# Mutation by Mutation: An Antibody Against a Phosphopantetheine-Binding Protein

Target, a phosphopantetheine-binding protein from Streptomyces: MTHTTDSATQPEPTQEFLGVLREFLPALPAGEEPAPEATLASYGLDSLGSISLMLALEETLDMTFPEERLSAETFRTIGSLWQTVTEIRQAP

Starting antibody, heavy-chain (HC) then light-chain (LC) variable domain, each numbered sequentially: VH: QVQLKQSGAELVRPGASVKLSCKASGYTSNHLVMNWLKKRPGQGLEWIARILPVNGKVYYNENFKDKATLTAEKSSSNVYMQLSSLTSEDSAVYFCARFSADPSDGFVIGLGVWGTGTTVTVSS VL: DIVMTQSQKFMSTSGGDRVSITCKTSQNVGSRVAWFQQKPGQSPKLLIYSASTRHTGVSDRFTGSGSGTEFIFTISYAQSEDLADYFCHQDYSKSWTFGAGTKLELK

Backbone model:
């Protein structure tokens, strides 16, 4: 698990989350932890893919993205997506 | 420009199986999530299942897990639903549908792209 | 499953009037409600998503409002082409559900 950002702000991505990414983005390497700054577009994610990935995450992680969190910034990198997922799941 | 082309109407006998197809034309993506839905006259729509074509993973409505089987080609352009052990209760129009994802539309959280429907009639 | 209740099965219009359809949900679904129009022999057409956002190309005569457990769909000036079935849909839960629909008819 590789994490180059400040470790005090977010937990590391779970294997459940990474599992969804790997199933959804086959170009994502198996077995290696992707860098948080890696862009999802570099693994082939487009706008259709962002909506579909949202649905897969909601299903697997038993969560719901509020519409205000659905933006290009949220789906820009693995780190930004994971941070958003963590914030949603921790919200009261 | 994206249209979901569905296979033609089916007239089948009770106890048989039928396989319906749904194909996106125009722009396609390996990340498509395709849904199947059932509509009977006088009843609301029922969501059957969704499939992620890139890996074939399927999420079923519990009420349909013993009735429907979804498969897909790896290219994500063709999705199939097989209905088994047909009865008169399976007579319906079946739709495929997905969320809208035109890049100019931003994030559309809704089933904006539909197939034309396939009528299945189960006759005694 | 989340029950989507449209209390009116039929609504009548004489043309030019305001029509409002209510959808109540059995639990809080946030804003994850969509509204569809369906005419006989046609596929459903998405009008409103995220409770209040019009889908591209949808007339501004159609509006949606609400959050949580109560949602309202409104046609501000009903026209003959609006005669159709209208139904709500939630995609908040893993098992999507739909309202039974409200048929808009001519008086």
């Amino acid at each position: 698990m590789t994490h180059t950002t400040d470790s005090a702000t977010q937990p590391e991505p779970t294997q459940e989350f990474l599992g969804v990414l790997r199933e959804f983005l086959p170009a994502l390497p198996a077995g290696e932890e992707p860098a948080p700054e890696a862009t999802l577009a570099s693994y082939g994610l487009d706008s259709l893919g962002s909506i579909s990935l949202m649905l897969a995450l909601e299903e697997t992680l038993d969560m719901t993205f509020p519409e205000e969190r659905l933006s290009a910034e949220t789906f820009r990198t693995i780190g930004s997506l994971w941070q958003t997922v963590t914030e949603i799941r921790q919200a009261p | 420009q994206v249209q979901l082309k569905q296979s033609g109407a089916e007239l089948v006998r009770p106890g048989a199986s039928v396989k319906l197809s749904c194909k996106a034309s125009g722009y396609t993506s390996n990340h498509l999530v395709m849904n199947w839905l059932k509509k009977r006259p006088g009843q609301g729509l029922e969501w059957i299942a969704r499939i992620l074509p890139v890996n074939g993973k399927v999420y079923y409505n519990e009420n349909f897990k013993d009735k429907a089987t979804l498969t897909a080609e790896k290219s994500s352009s063709n999705v199939y639903m097989q209905l088994s052990s047909l009865t008169s209760e399976d007579s319906a129009v079946y739709f495929c549908a997905r969320f809208s994802a035109d890049p100019s539309d931003g994030f559309v959280i809704g089933l904006g792209v539909w197939g034309t429907g396939t009528t299945v009639t189960v006759s005694s | 499953d989340i029950v989507m209740t449209q209390s009116q099965k039929f609504m009548s219009t004489s043309g030019g009037d305001r029509v409002s359809i209510t959808c109540k949900t059995s639990q809080n679904v946030g804003s994850r409600v969509a509204w569809f129009q369906q005419k006989p022999g046609q596929s459903p057409k998405l009008l409103i998503y995220s409770a209040s956002t019009r889908h591209t190309g949808v007339s501004d005569r159609f509006t949606g409002s609400g959050s949580g457990t109560e949602f309202i769909f409104t046609i501000s000036y009903a026209q003959s082409e609006d005669l159709a079935d209208y139904f709500c849909h939630q995609d908040y839960s893993k098992s999507w559900t739909f309202g039974a629909g409200t048929k808009l008819e001519l008086k």

Every structure and every binding effect described here is inferred by computation; none has been measured.

## HC L32D and HC N55Y

The first mutant changes two heavy-chain loops. In CDR-H1, Leu32 packs on target Leu48; in CDR-H2, the Asn55 side chain hydrogen-bonds to the backbone of target Glu23. Adding L32D and N55Y to the binder is predicted to make binding much weaker, so the starting antibody remains the incumbent. The model finds no reliable placement for this mutant, so its new contacts cannot be read. A plausible reason is that Asp32 puts a charge where an oily side chain met an oily leucine.

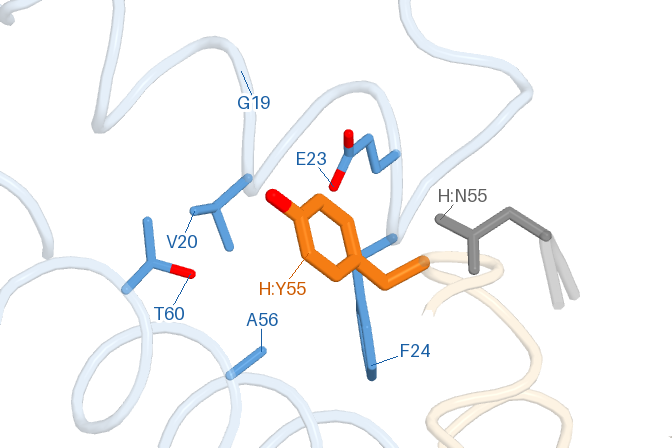
HC N55Y laid onto the earlier design's pose, with the old side chain in gray, the new one in orange and target residues including Glu23 and Phe24 in blue. Here and below, any dashes link polar atoms that lie close in one sampled model; the text follows the consensus of the predictions, so the two can differ.

## HC R98Q and LC S50R

Arg98, in CDR-H3, only grazes target Leu48, and LC Ser50, in CDR-L2, only grazes target Glu67. Together, R98Q and S50R are predicted to make binding weaker, and the incumbent stays. Gln98 has no lasting contact, and Arg50 still just brushes Glu67 despite its opposite charge. Nearby, LC Tyr92 loses its backbone hydrogen bond to target Thr64. Perhaps a favorable charge pairing helps little unless the two groups actually meet.

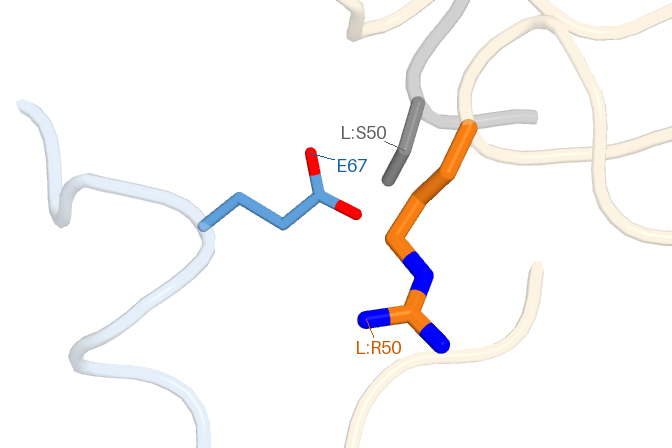
LC S50R beside target Glu67.

## HC F107R and HC V108I

These neighbors sit in CDR-H3. Phe107 packs on target Ser50, Ile51, Leu70, Ser71 and Phe75, while Val108 merely skims Ile51. The F107R and V108I mutant is predicted to bind more strongly than the incumbent, and both mutations are carried forward. The Arg107 side chain now hydrogen-bonds to the backbone of target Glu67. Ile108 packs on Ile51, Met54, Leu70 and Phe75, and its backbone hydrogen-bonds to that of Leu70. The likely reason is that the larger oily side chain at 108 takes over the greasy surface while arginine reaches a polar one, though the two effects are not separated.

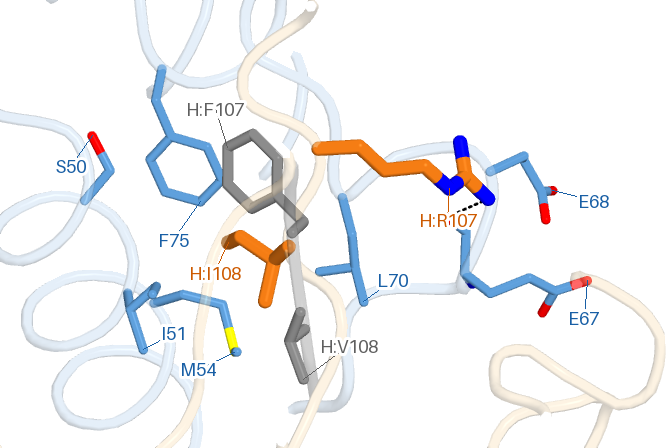
HC F107R and V108I, with target residues including Ile51, Met54, Glu67, Leu70 and Phe75.

## HC H31F and LC T53R

His31, in CDR-H1, packs on target Leu45 and Gly49, its side chain hydrogen-bonds to the backbone of Phe24, and its own backbone hydrogen-bonds to Ser52. LC Thr53, in CDR-L2, has no steady contact. Carrying H31F and T53R, the binder is predicted to attach to the target far more firmly, and this mutant becomes the incumbent. Phe31 keeps the packing and the backbone bond, and adds packing on Phe24. Arg53 forms a salt bridge with target Glu67, as HC Arg107 now does too. Aromatic packing and added positive charge are both plausible contributors; neither can be credited alone.

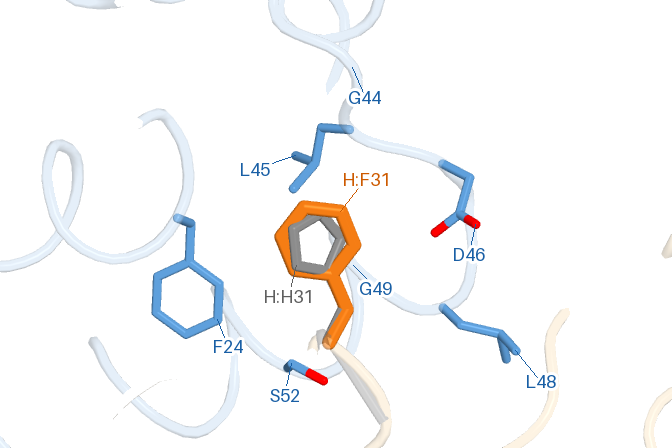
HC H31F, with target residues including Phe24, Leu45, Gly49 and Ser52.

## HC N55G and HC I108R

Asn55 hydrogen-bonds to and packs on target Glu23. Ile108 fills the oily patch of Ile51, Met54, Leu70 and Phe75. The predicted outcome of N55G and I108R for engagement of the target is a large loss, and the incumbent stands. No trustworthy pose emerges, so the new contacts are unknown. The probable reason is that Arg108 brings a charge to a greasy patch, while Gly55 has no side chain with which to hold Glu23.

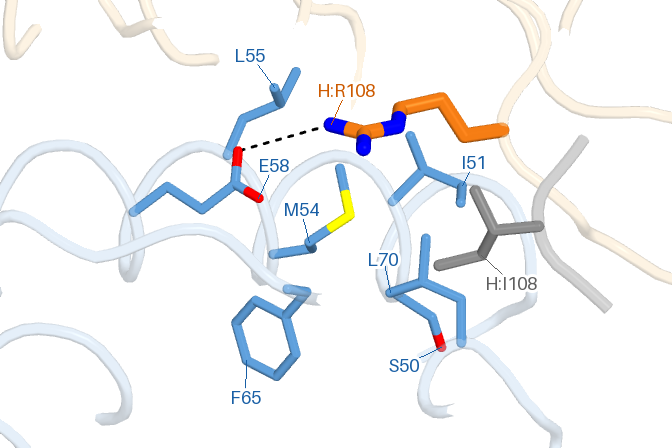
HC I108R, with target residues including Ile51, Met54 and Leu70.

## HC R98M and HC S100F

Both residues lie in CDR-H3 and do little: Arg98 skims target Leu48, and Ser100 skims Ile51. Adding R98M and S100F to the binder is predicted to make binding much weaker, so neither is kept. Met98 does gain packing on Leu48, but HC Leu32 loses its own hold on that residue, and Phe100 touches Ile51 no better than serine did. These shifts do not fully explain so large a drop; the bulk of Phe100 may be part of it.

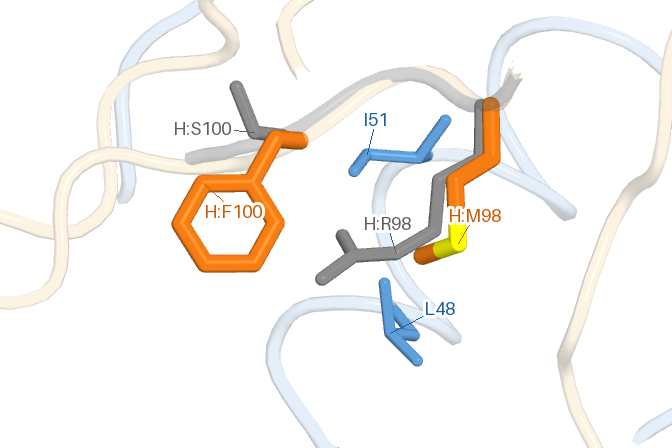
HC R98M and S100F, with target Leu48 and Ile51.

## HC Y27V and HC L32Y

Two CDR-H1 residues change. Tyr27 hydrogen-bonds to target Asp46 and packs on Asp46 and Leu48; Leu32 packs on Leu48. Together, Y27V and L32Y are predicted to make binding weaker, and the incumbent stays. Val27 still packs on Leu48 but loses Asp46, while Tyr32 only brushes Leu48 and Ser52. Valine's side chain cannot hydrogen-bond, which probably accounts for part of the loss.

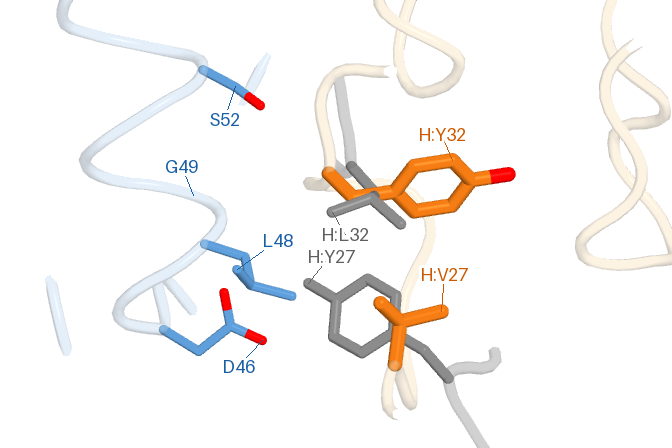
HC Y27V and L32Y, with target Asp46, Leu48, Gly49 and Ser52.

## HC L32T and LC Y92F

Leu32 again starts out packed on target Leu48. LC Tyr92, in CDR-L3, packs on Thr64 and hydrogen-bonds to it through its backbone. The L32T and Y92F mutant is predicted to bind less strongly than the incumbent, which is retained. Phe92 preserves both contacts with Thr64, whereas Thr32 barely reaches Leu48 and Ser52. Threonine is smaller and more polar than leucine, a likely reason for the weaker packing.

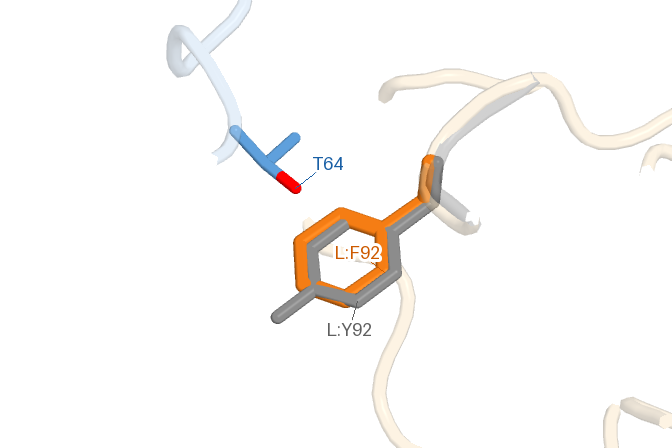
LC Y92F beside target Thr64.

## HC Y59G and HC D105I

Tyr59, in CDR-H2, packs on target Glu59. Asp105, in CDR-H3, only skims Ala72. Carrying Y59G and D105I, the binder is predicted to attach to the target far less firmly, and the incumbent remains. Neither new residue makes a steady contact, and HC Tyr27 also loses its hold on Asp46. Glycine has no side chain to replace the tyrosine ring, which probably matters; the share due to D105I is unclear.

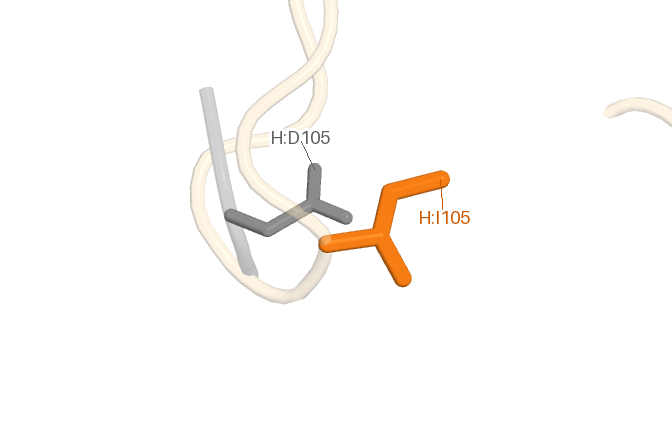
HC D105I, with no target residue close enough to be drawn.

## HC Y27F and LC R53S

Tyr27 hydrogen-bonds to target Asp46 and packs on Asp46 and Leu48. LC Arg53 forms a salt bridge with Glu67. The predicted outcome of Y27F and R53S for engagement of the target is a large loss, so the incumbent stands. Phe27 and Ser53 both lack steady contacts, and HC Arg107 loses its salt bridge with Glu67 as well. The mutant gives up a hydroxyl near one acidic residue and a positive charge near another, and the pairing cannot say which costs more.

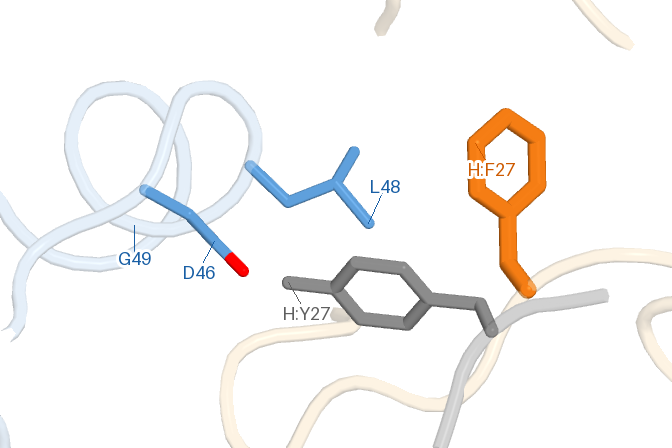
HC Y27F, with target Asp46, Leu48 and Gly49.

## HC F31V and HC L32Y

Phe31 packs on target Phe24, Leu45 and Gly49, with a backbone hydrogen bond to Ser52; Leu32 packs on Leu48. Adding F31V and L32Y to the binder is predicted to make binding weaker, and the incumbent is kept. Tyr32 holds on to Leu48 this time, but Val31 has no steady contact, and Tyr27 loses Asp46. Valine is smaller than phenylalanine and has no ring, so it probably cannot cover the same surface.

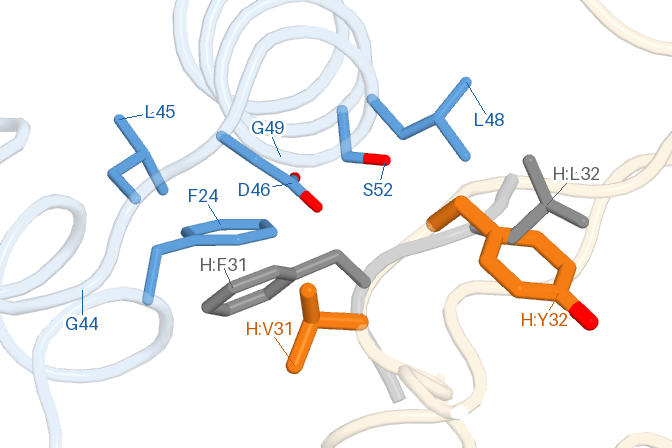
HC F31V and L32Y, with target residues including Phe24, Leu45, Leu48 and Ser52.

## HC Y59F and LC R32P

Tyr59 packs on target Glu59. LC Arg32, in CDR-L1, forms a salt bridge with Glu58, hydrogen-bonds through its side chain to the backbone of Phe65, and packs on Glu67 and Leu70. Together, Y59F and R32P are predicted to make binding much weaker, leaving the incumbent in place. The model cannot place this mutant dependably. The likeliest reason is that proline carries no charge to pair with Glu58, though Y59F may contribute.

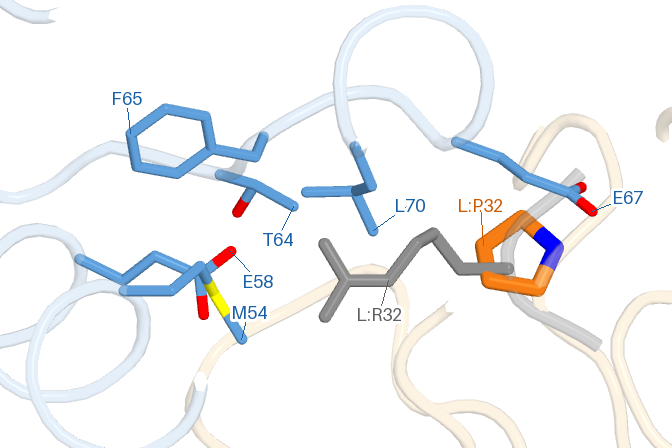
LC R32P, with target residues including Glu58, Phe65, Glu67 and Leu70.

## HC F31Y and HC R107Y

Phe31 covers target Phe24, Leu45 and Gly49. The Arg107 side chain forms a salt bridge with Glu67, hydrogen-bonds to that residue's backbone and packs on Leu70. The F31Y and R107Y mutant is predicted to bind far less strongly than the incumbent, which stays. Again there is no dependable pose to compare. Tyr107 lacks the positive charge that pairs with Glu67, a reasonable explanation, but the effect of F31Y cannot be separated.

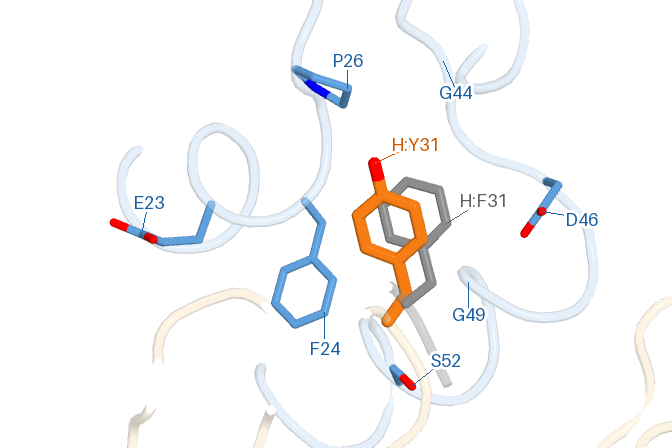
HC F31Y, with target residues including Phe24, Asp46, Gly49 and Ser52.

## HC S100T and LC Y92F

Ser100 skims target Ile51, and LC Tyr92 holds Thr64 by packing and a backbone hydrogen bond. Carrying S100T and Y92F, the binder is predicted to attach to the target with about equal firmness, so the incumbent is left unchanged. Thr100 still skims Ile51, and Phe92 keeps both contacts. The tyrosine hydroxyl at LC 92 therefore seems dispensable, which suggests that L32T did most of the harm when it was paired with Y92F.

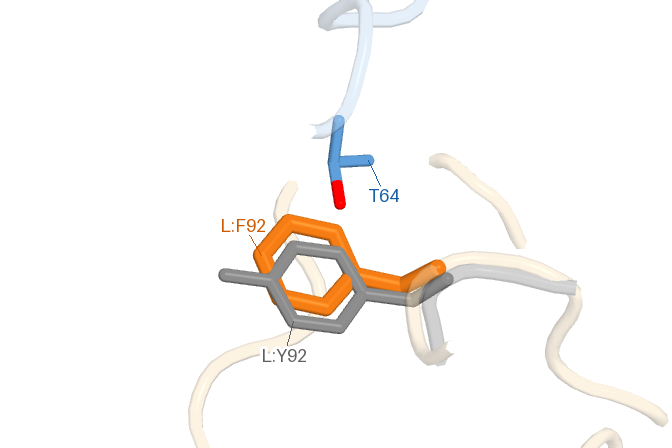
LC Y92F, from the mutant that also carries HC S100T, beside target Thr64.

## HC R50Y and LC S50P

HC Arg50, in CDR-H2, forms a salt bridge with target Glu59; LC Ser50 packs on Glu67. The predicted outcome of R50Y and S50P for engagement of the target is a loss, and the incumbent stays. Tyr50 packs on Leu55 instead, and Pro50 keeps its contact with Glu67. HC Arg107, however, loses its salt bridge with Glu67. Replacing a charged partner of Glu59 with a neutral ring is the probable weakness.

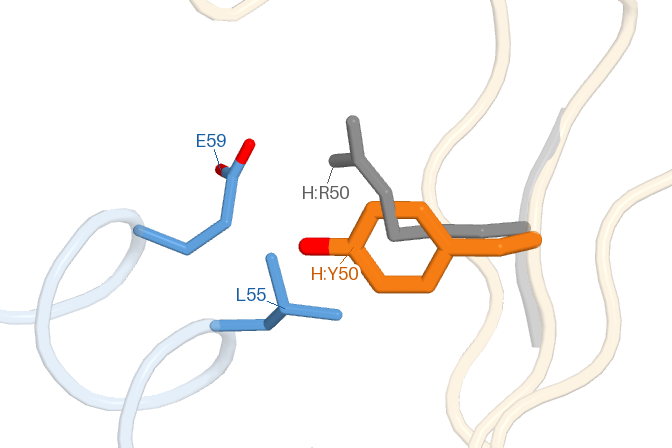
HC R50Y, with target Leu55 and Glu59.

## HC I108T and LC R32N

Ile108 packs on target Ile51, Met54, Leu70 and Phe75; LC Arg32 pairs with Glu58 and reaches the backbone of Phe65. Adding I108T and R32N to the binder is predicted to make binding much weaker, so both are dropped. No pose is reliable enough to show what replaces those contacts. Threonine is more polar than isoleucine, and asparagine has no charge, so either change could plausibly hurt.

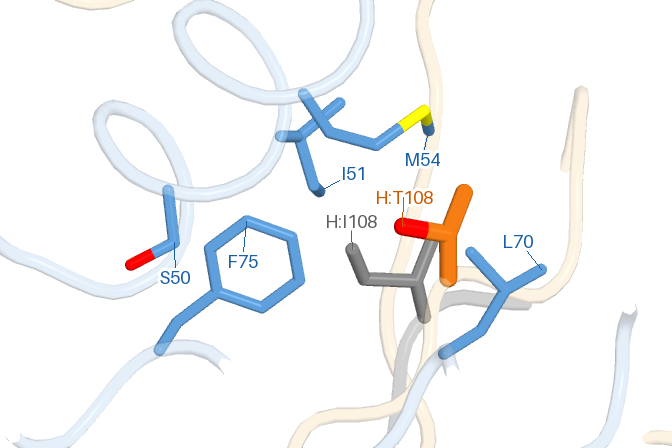
HC I108T laid onto the earlier design's pose, with target Ser50, Ile51, Met54, Leu70 and Phe75.

## HC F99V and HC I108S

Both residues belong to CDR-H3. Phe99 packs on target Ile51 and Met54, beside the patch filled by Ile108. Together, F99V and I108S are predicted to make binding much weaker, and the incumbent stands. Val99 only grazes Leu48, Ile51 and Leu55, while Ser108 keeps Ile51 alone. Two smaller side chains, one of them polar, probably leave the oily surface poorly covered.

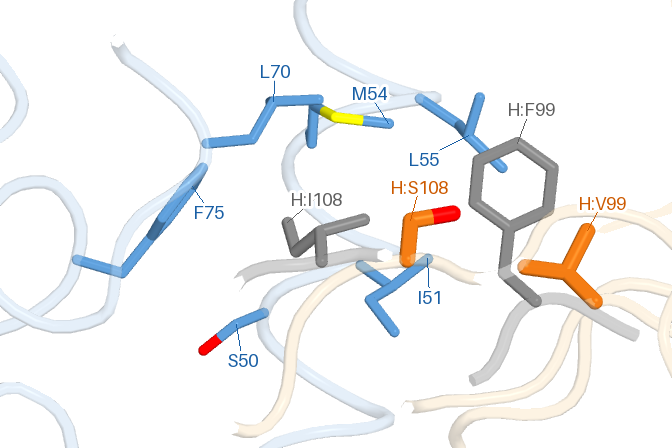
HC F99V and I108S, with target residues including Ile51, Met54, Leu70 and Phe75.

## The Best Design

The overall best is the mutant carrying HC F107R, V108I and H31F with LC T53R, predicted to bind far more strongly than the starting antibody.

Final antibody, HC then LC: VH: QVQLKQSGAELVRPGASVKLSCKASGYTSNFLVMNWLKKRPGQGLEWIARILPVNGKVYYNENFKDKATLTAEKSSSNVYMQLSSLTSEDSAVYFCARFSADPSDGRIIGLGVWGTGTTVTVSS VL: DIVMTQSQKFMSTSGGDRVSITCKTSQNVGSRVAWFQQKPGQSPKLLIYSASRRHTGVSDRFTGSGSGTEFIFTISYAQSEDLADYFCHQDYSKSWTFGAGTKLELK

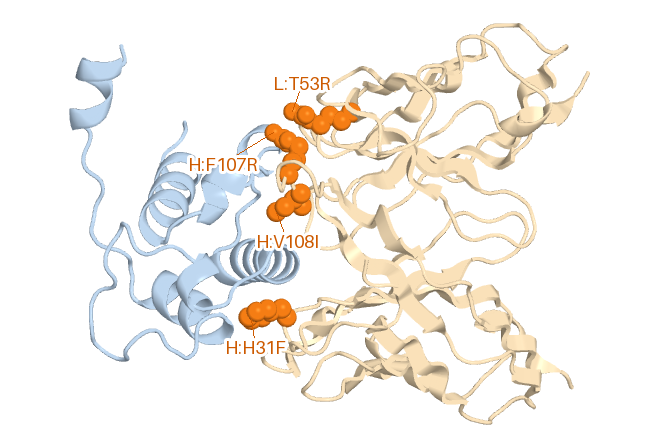
The whole final complex, with the target in pale blue, the binder in pale orange and the side chains that differ from the start as orange spheres.

## What This Target Wants from a Binder

The predictions favor an oily center with charged and polar contacts around it. At HC 108, isoleucine suits the patch of target Ile51, Met54, Leu70 and Phe75; arginine, threonine and serine all appear in mutants predicted to be much weaker. HC Phe99 supports the same surface. In CDR-H1, phenylalanine at 31 and leucine at 32 look best among the residues tried, and Tyr27 appears useful for reaching Asp46.

Around that center, the target's acidic residues favor positive charge that makes real contact: HC Arg107 and LC Arg53 at Glu67, LC Arg32 at Glu58, and HC Arg50 at Glu59. HC Asn55 and Tyr59 also look worth keeping, since neither replacement tried at either position is predicted to do well.

What to avoid is charge or lost bulk in the oily patch, and neutral replacements for arginines already paired with acids. LC 92 accepts phenylalanine and HC 100 accepts threonine, but without predicted gain. Because the mutations came in pairs, most of these lessons remain probable rather than isolated.